Reading an antibody interface with a RidA protein, one swap at a time

The target is a eukaryotic RidA family protein: MSGTVLHRKSGLVFISGQTAADEDGITAQTERVLQKVDERLAAAGTDKSHILQAQIWLKDIERDFKAMNGVWVQWVDQDNKPARATTEAPMANGKILVEIMVVASAKETP

The starting binder is an antibody Fv, made of heavy and light variable domains: VH: QVQLVQSGAEVKKPGASVKVSCKAFGYTFTDQAIHWVRQAPGQGLEWVGWIFPKLDVANYAQKFQGRVTMTRDTSISTAYMELSRLRSDDTAVYYCARLNLRLKAFDIWGQGTMVTVSS VL: DIQMTQSPSSVSASVGDRVTIACRASESVSNYLNWYQQRPGKAPQLLIYAASKLHSGVPSRFSGSGSGTDFTLTINSLQPEDFATYYCQQSIRMRATFGGGTKLEIK

This is the structural model for those sequences.
Amino acid sequence: MSGTVLHRKSGLVFISGQTAADEDGITAQTERVLQKVDERLAAAGTDKSHILQAQIWLKDIERDFKAMNGVWVQWVDQDNKPARATTEAPMANGKILVEIMVVASAKETP
Amino acid sequence: QVQLVQSGAEVKKPGASVKVSCKAFGYTFTDQAIHWVRQAPGQGLEWVGWIFPKLDVANYAQKFQGRVTMTRDTSISTAYMELSRLRSDDTAVYYCARLNLRLKAFDIWGQGTMVTVSS
Amino acid sequence: DIQMTQSPSSVSASVGDRVTIACRASESVSNYLNWYQQRPGKAPQLLIYAASKLHSGVPSRFSGSGSGTDFTLTINSLQPEDFATYYCQQSIRMRATFGGGTKLEIK
Repeated sequence: MSGTVLHRKSGLVFISGQTAADEDGITAQTERVLQKVDERLAAAGTDKSHILQAQIWLKDIERDFKAMNGVWVQWVDQDNKPARATTEAPMANGKILVEIMVVASAKETP
Repeated sequence: QVQLVQSGAEVKKPGASVKVSCKAFGYTFTDQAIHWVRQAPGQGLEWVGWIFPKLDVANYAQKFQGRVTMTRDTSISTAYMELSRLRSDDTAVYYCARLNLRLKAFDIWGQGTMVTVSS
Repeated sequence: DIQMTQSPSSVSASVGDRVTIACRASESVSNYLNWYQQRPGKAPQLLIYAASKLHSGVPSRFSGSGSGTDFTLTINSLQPEDFATYYCQQSIRMRATFGGGTKLEIK
């Protein structure tokens, strides 16, 4: 799976930064990005309750932080919230408003 | 015990505005989102938008952009939806519903508020 | 937006019958699919969340199945109180979308 790395020695799953430039507006892009994160975690055999760290980049943090965060707090696992950093950065193209990269733990069957 | 109680029916003329209230009981109002969903007579359910009261952030369906505003007053655990420049095709029952963040589903609905737009 | 298509739009059935209602999403919604029951003149009520999990207080004769794009609500041994309209709804996005509804009528 492109953009997903299972590090077997540590049991960590690395999900490449996800974007959704084809969606219109910060709320729609954030929703689609998080959907992609869910899909990649599932394909790696884990889920959002196992996310350890998230990095969020915004094109315009003053304009978009509140709306992005409104989506995030509703999406995140309510009992297992990751360490998160959010900052402003120039994006790979002008349509990208948000990019999210996560690191998760793999599930271990007891 | 957990419930959402909405304001009463409204009759409006085209061009007017309506503001519907939705008061929450039995849970921490700021911890969950409130969505607004409408249903025209004999029709299905149509999503209008959401507000997350803790952050005072809202998002609206594209067809309502520019005509709808969702607000809240956390001191009285109440959410509001205001729809302006009413048209006859805005006639519908307007529901507020709680999005339960653990279930990712609308587990509590208000009783609905009939808004009738006629000349 | 993710389009939700329900079929059939209506069904007539008798008490004791088994009924199946289909819901299709225009793109994968994983298991983020909910079912609601709406009796005439009443607000919708949650039946099934996460495609297959029964909400508290929902009788075991209701079941949900499916993932991705194709989902099914099944009602085994219909009771008089089950005659209502049923809606599916995707929750993979906060921008909720609903199916067109399936009206279940007593024969």

The site is mostly helical. One stretch of the target, including Glu31, Arg32, Gln35, Asp38 and Ala42, lies toward the light chain. Another, from Lys66 to Trp75, mainly faces the heavy chain. Target loops add Glu23, Lys48, Gln78 and Asp79.

Binder residues carry the prefix H: or L: for the heavy or light chain, target residues have no prefix, and numbering is sequential along each chain. Each candidate is compared with the parent sequence, meaning the best design so far. None of these binders has been made or tested, so structures and outcomes alike are predictions.

Problem: What does tyrosine in place of L:Arg93, in CDR-L3, do?

Solution: The candidate ranks lower. Arginine forms a salt bridge with Glu23, hydrogen-bonds to Gln35 and rests against Glu31, though it sits near the positive Arg32. Tyrosine only leans on Glu31 and Gln35, which seems a poor substitute for polar bonding.

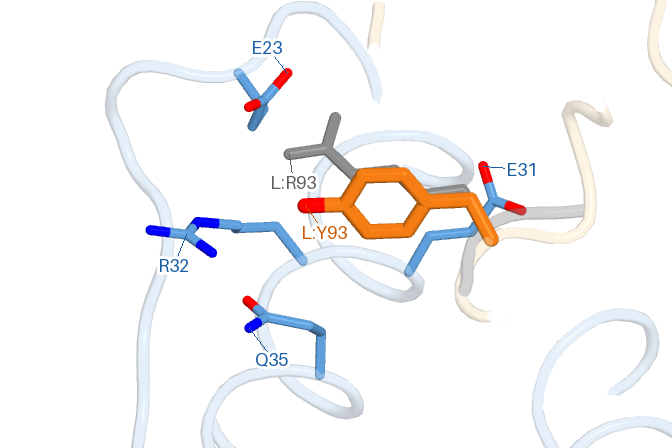
Tyrosine (orange) in place of L:Arg93 (gray), with target residues Glu23, Glu31, Arg32 and Gln35 in blue. Here and below, any dashes link polar atoms that lie close in one sampled model; the text follows the consensus of the predictions, so the two can differ.

Problem: How does leucine in place of H:Ala33, in CDR-H1, fare?

Solution: It is strongly disfavored by the calculation. Both side chains touch Gln74, but the surroundings shift. Some new packing appears, while H:Phe52 leaves Gln74 and hydrogen bonds to Lys66 and Trp75 vanish. A branched, nonpolar group may fit badly here, though the contacts do not explain the size of the drop.

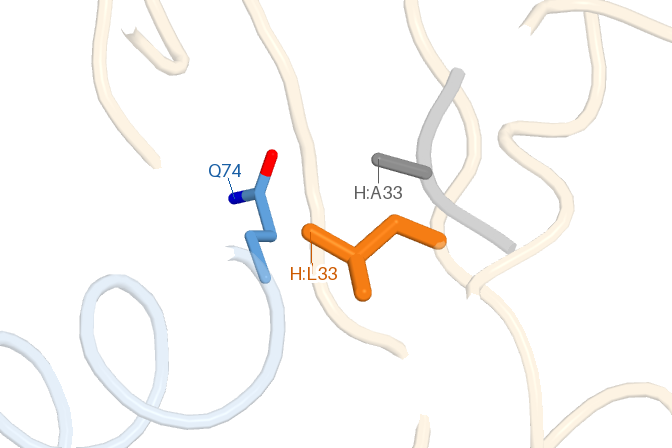
Leucine in place of H:Ala33, beside the target's Gln74.

Problem: What about proline in place of H:Leu55, in CDR-H2?

Solution: This swap is predicted to diminish binding sharply. Leucine lies against Asn69 and Val73, whereas proline meets Lys66 instead. Uncovering the hydrophobic valine is a likely cost, and proline's ring may also constrain the loop awkwardly.

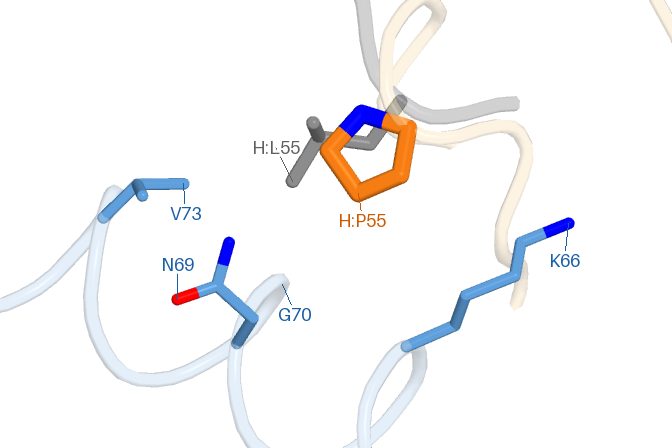
Proline in place of H:Leu55, with the target's Lys66, Asn69, Gly70 and Val73.

Problem: How does lysine in place of L:Arg93 compare?

Solution: It underperforms in silico. Lysine keeps the positive charge but only grazes Glu23, Glu31 and Gln35, making neither arginine's salt bridge nor its hydrogen bond. Charge alone appears insufficient at this position.

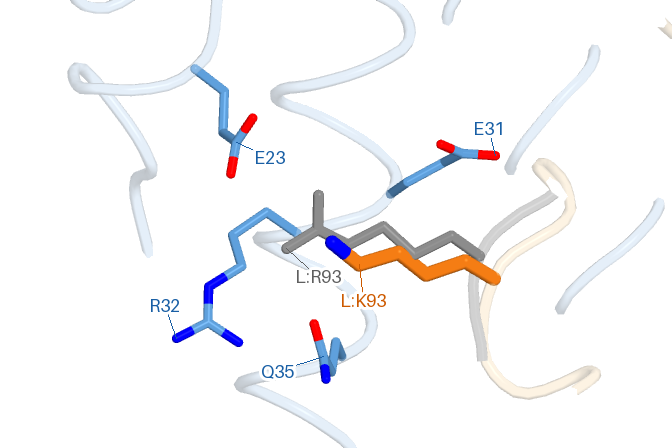
Lysine in place of L:Arg93, near the target's Glu23, Glu31, Arg32 and Gln35.

Problem: And glutamine in place of L:Arg93?

Solution: The candidate ranks about level with the parent sequence, which stays as it is. Glutamine keeps the hydrogen bond to Gln35 and removes the like charge near Arg32, while the Glu23 salt bridge and the backbone bond from L:Arg95 to Glu31 are lost. Arginine and glutamine both bond to Gln35, unlike tyrosine and lysine, which suggests that this bond is what counts.

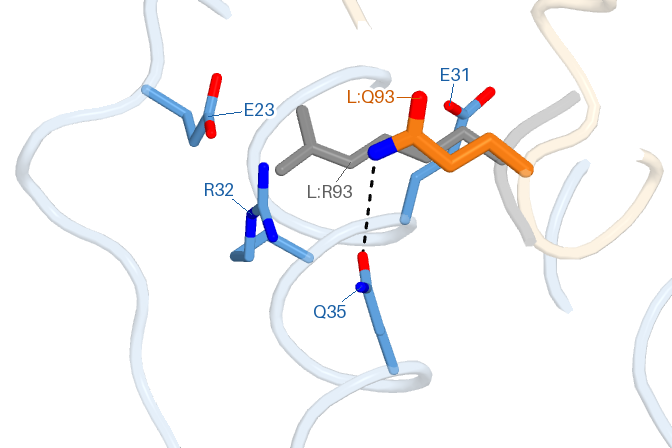
Glutamine in place of L:Arg93, with the target's Glu23, Glu31, Arg32 and Gln35.

Problem: What follows from histidine in place of H:Ala33?

Solution: The calculation is roughly indifferent, so alanine stays. Histidine still touches Gln74 and adds a hydrogen bond to the backbone of Gly70. Its neighbors lose much the same contacts as with leucine, so the new bond may offset the disturbance. Size alone evidently does not decide this position.

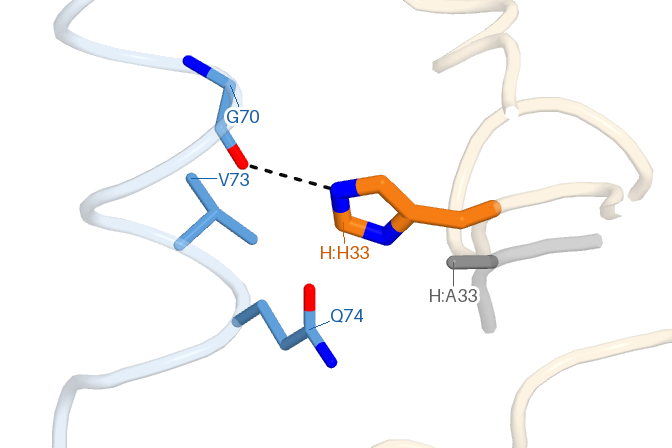
Histidine in place of H:Ala33, with the target's Gly70, Val73 and Gln74.

Problem: What is the effect of serine in place of H:Leu101, in CDR-H3?

Solution: The candidate is inferior by the score. Leucine spans Gln74 and Gln78, but serine reaches only Gln78, and H:Val57 also slips off Ala67. Glutamine has a hydrocarbon stem beneath its polar tip, which a sizable nonpolar side chain probably covers better.

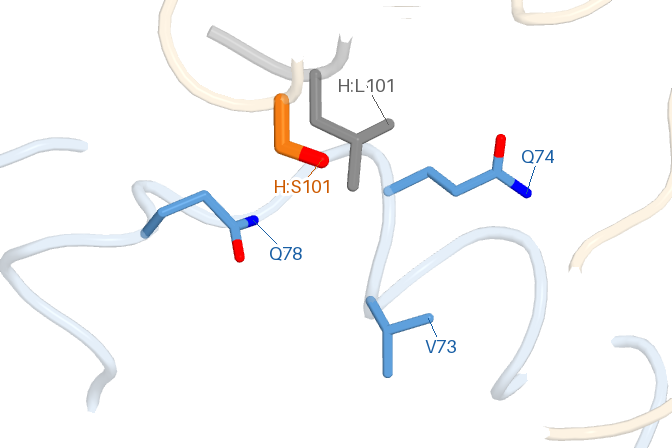
Serine in place of H:Leu101, with the target's Val73, Gln74 and Gln78.

Problem: How does histidine in place of H:Leu101 do?

Solution: It also ranks lower. Histidine keeps contact with both glutamines and hydrogen-bonds to the Val73 backbone. However, H:Phe52 comes away from Gln74, and the bonds from H:Asp56 to Lys66 and H:Lys104 to Gln74 disappear. The polar ring seems to suit its surroundings less well than leucine does.

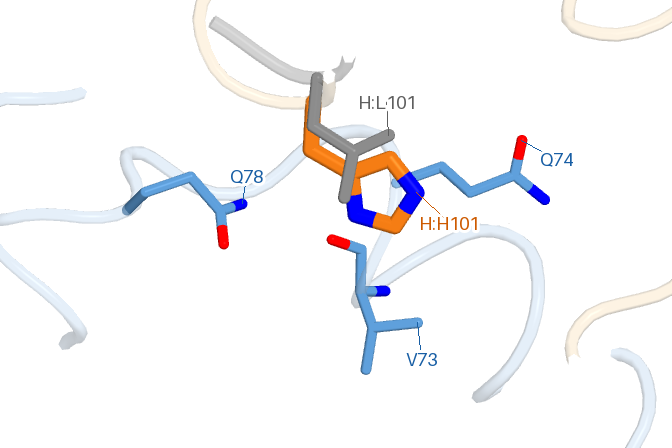
Histidine in place of H:Leu101, beside the target's Val73, Gln74 and Gln78.

Problem: What happens with tyrosine in place of L:Ile92, in CDR-L3?

Solution: The candidate ranks far lower. Isoleucine sits against Gln35, while the tyrosine version cannot be placed reliably, leaving no new contacts to read. The ring may be too large for the space, but that is a guess.

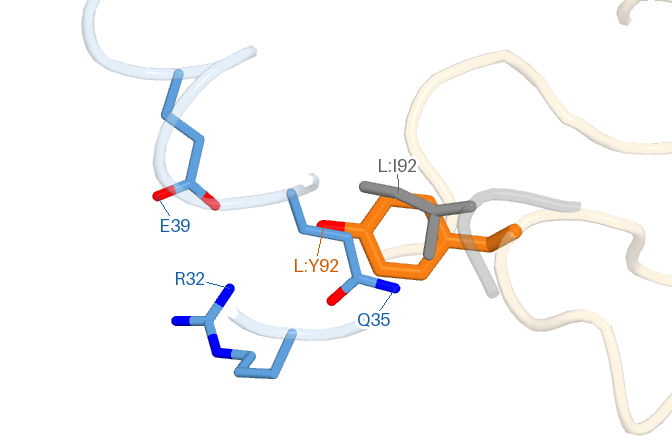
Tyrosine in place of L:Ile92, with the target's Arg32, Gln35 and Glu39.

Problem: How does histidine in place of H:Lys104, in CDR-H3, fare?

Solution: It is favored by the calculation and enters the parent sequence. Lysine bonds to the backbones of Gln74 and Trp75 and lies against Trp75, but it holds a positive charge close to Lys48. Histidine, usually neutral, gives up those contacts and hydrogen-bonds to Lys48, while L:Tyr32 loses its own bond to that residue. Turning a repulsion into a partnership plausibly outweighs the losses.

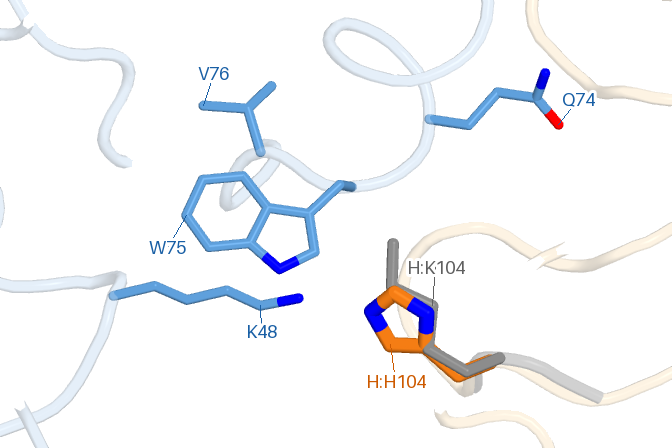
Histidine in place of H:Lys104, with the target's Lys48, Gln74, Trp75 and Val76.

Problem: What about leucine in place of L:Met94, in CDR-L3?

Solution: The candidate outperforms the parent sequence in silico, and the swap is carried forward. Both residues touch Gln74 and bond to Glu31 through their backbone. Where methionine also rests on Glu31, leucine meets Val71, probably a better match for a hydrophobic side chain.

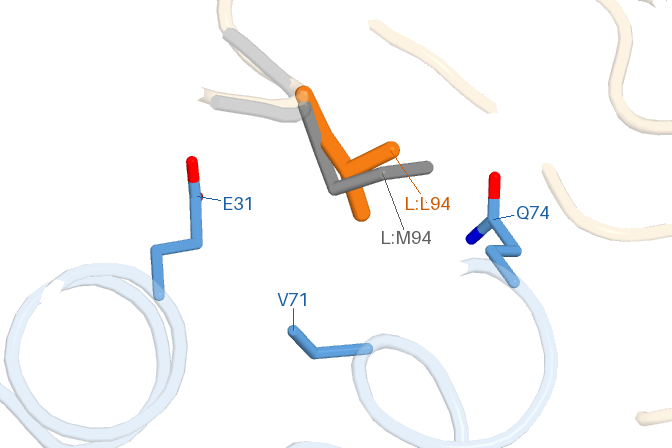
Leucine in place of L:Met94, with the target's Glu31, Val71 and Gln74.

Problem: What does leucine in place of H:Phe52, in CDR-H2, do?

Solution: Predicted binding is essentially unchanged, and phenylalanine is retained. Leucine covers Val73 and Gln74 as the ring does, and also touches Gly70. Hydrophobic cover seems to be enough here, whether aromatic or not.

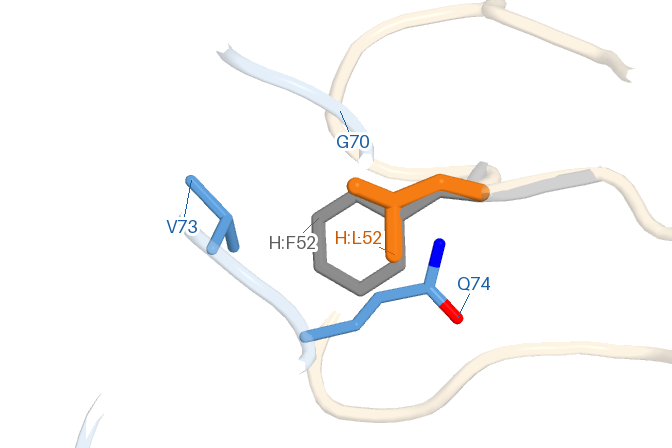
Leucine in place of H:Phe52, near the target's Gly70, Val73 and Gln74.

Problem: How does serine in place of L:Arg95, in CDR-L3, compare?

Solution: The two are about tied by the score, so the swap is not kept. In the current parent sequence, arginine only brushes Glu31. Serine forms a hydrogen bond to it, perhaps gaining little because both groups could otherwise bond to water.

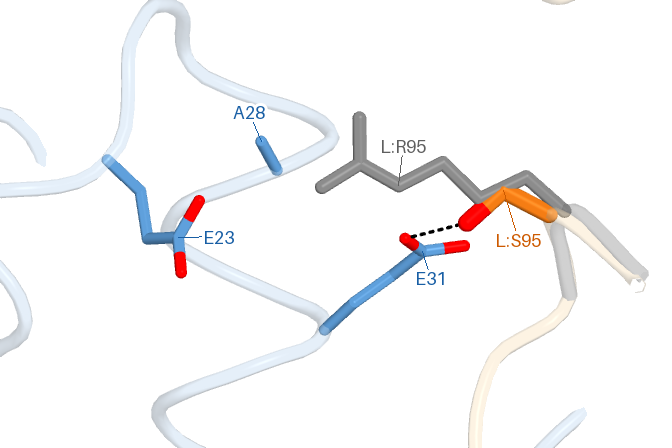
Serine in place of L:Arg95, with the target's Glu23, Ala28 and Glu31.

Problem: And lysine in place of L:Arg95?

Solution: The ranking hardly moves, and arginine stays. Like arginine, lysine makes only glancing contact with Glu31. A salt bridge appears elsewhere, between L:Glu27 and Arg32, without lifting the candidate.

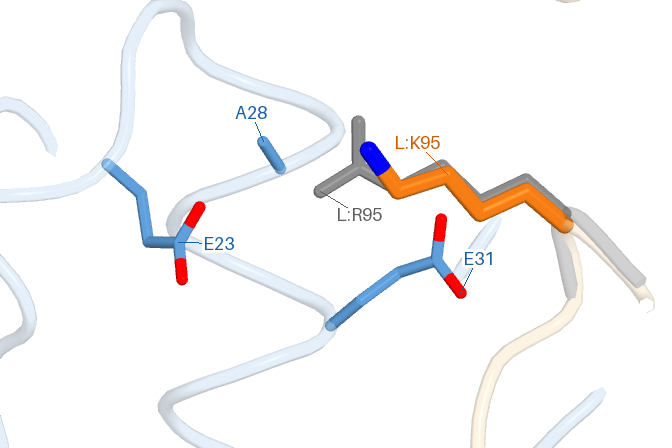
Lysine in place of L:Arg95, near the target's Glu23, Ala28 and Glu31.

Problem: What follows from leucine in place of L:Ser30, in CDR-L1?

Solution: The swap is predicted to boost binding and joins the parent sequence. Serine has no lasting contact with the target, whereas leucine reaches Asp38 and Ala42, a helical turn apart. Meanwhile L:Glu27 pairs with Arg32 but nears the negative Glu39, and L:Arg93 lifts off Glu31. The added packing is the likelier cause, since the same salt bridge comes with no gain in the previous candidate.

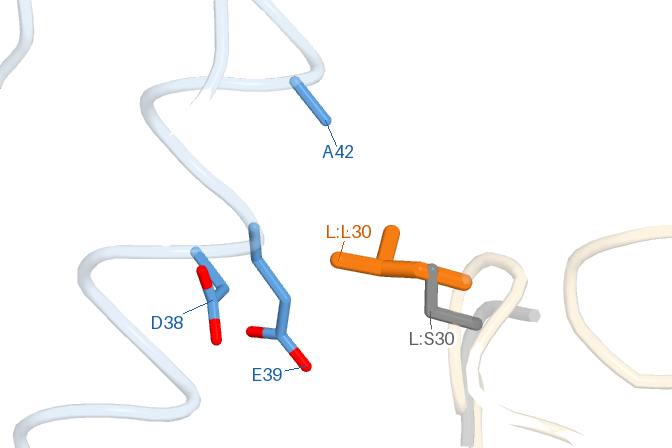
Leucine in place of L:Ser30, with the target's Asp38, Glu39 and Ala42.

Problem: With L:Leu30 present, what does serine in place of L:Arg95 do?

Solution: It again ranks about even and is not adopted. Serine preserves this position's backbone bond to Glu31 and adds one from its side chain, but L:Leu94 loses its backbone bond to the same glutamate. The changes may simply cancel.

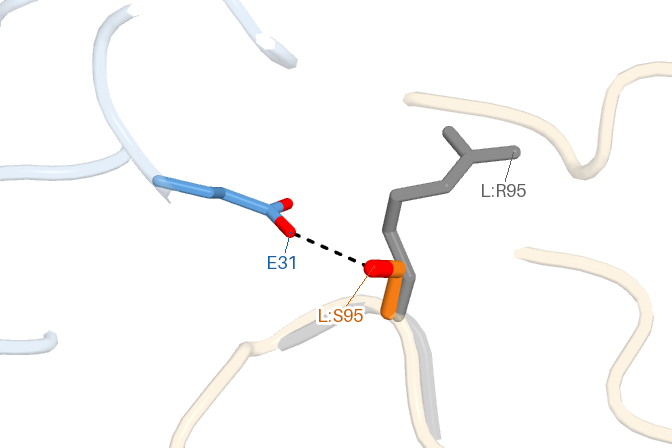
Serine in place of L:Arg95, beside the target's Glu31.

Problem: What is the effect of alanine in place of L:Leu94?

Solution: It is disfavored by the calculation, so leucine remains. Alanine still touches Glu31 but loses the backbone bond to it and falls short of Val71 and Gln74. The heavy chain gains contacts with Gly70 and Gln74, apparently too little to compensate. Of the three residues compared here, leucine ranks highest, consistent with its reach to Val71 mattering.

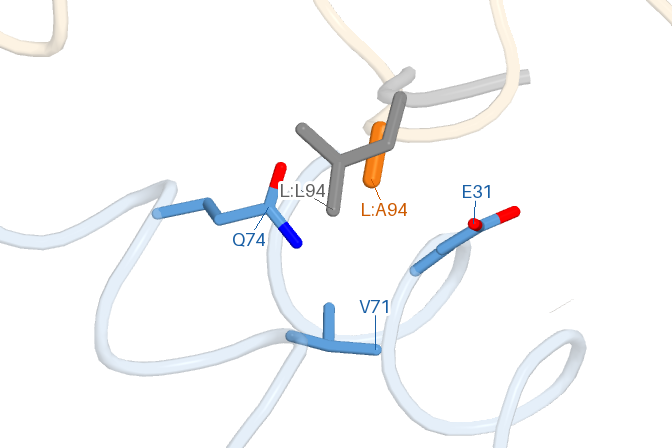
Alanine in place of L:Leu94, with the target's Glu31, Val71 and Gln74.

The best design overall is: VH: QVQLVQSGAEVKKPGASVKVSCKAFGYTFTDQAIHWVRQAPGQGLEWVGWIFPKLDVANYAQKFQGRVTMTRDTSISTAYMELSRLRSDDTAVYYCARLNLRLHAFDIWGQGTMVTVSS VL: DIQMTQSPSSVSASVGDRVTIACRASESVLNYLNWYQQRPGKAPQLLIYAASKLHSGVPSRFSGSGSGTDFTLTINSLQPEDFATYYCQQSIRLRATFGGGTKLEIK

It carries histidine in place of H:Lys104, leucine in place of L:Met94 and leucine in place of L:Ser30. It is far superior to the start by the score, and its interface is predicted with confidence. In this model, H:His104 and L:Tyr32 both hydrogen-bond to Lys48.

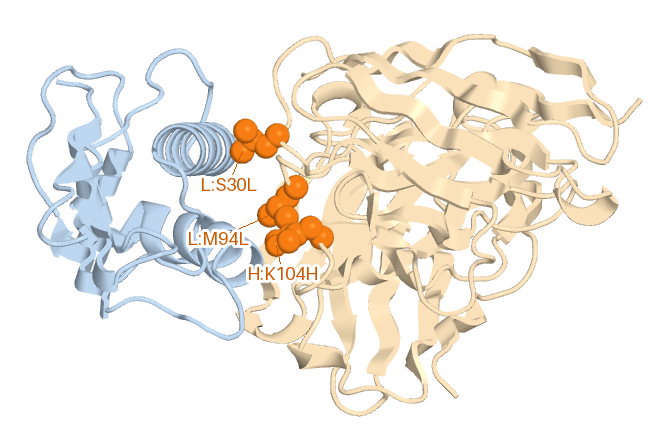
The whole final complex, with the target in pale blue, the binder in pale orange and the side chains that differ from the start as orange spheres.

What, then, does this target want from a binder? The predictions favor well-fitted hydrophobic side chains along its helices: leucine at L:30 against Asp38 and Ala42, leucine at L:94 against Val71 and Gln74, leucine at H:101 across Gln74 and Gln78, and isoleucine at L:92 on Gln35. Either phenylalanine or leucine serves at H:52. The modelled interface also rests on H:Trp50 against Val71 and Gln74 and on a salt bridge from H:Arg102 to Asp79, though no swap tests these.

At the polar positions, the predictions favor a suitable partner over charge alone. Lys48 is better met by histidine than by lysine at H:104, and L:93 does best with arginine or glutamine, which both bond to Gln35. L:95 is permissive, accepting arginine, lysine or serine, and H:33 takes alanine or histidine.

The calculations argue most strongly against leucine at H:33, proline at H:55 and tyrosine at L:92. They also discourage tyrosine or lysine at L:93, alanine at L:94, and serine or histidine at H:101, where even an added hydrogen bond does not make up for giving up leucine.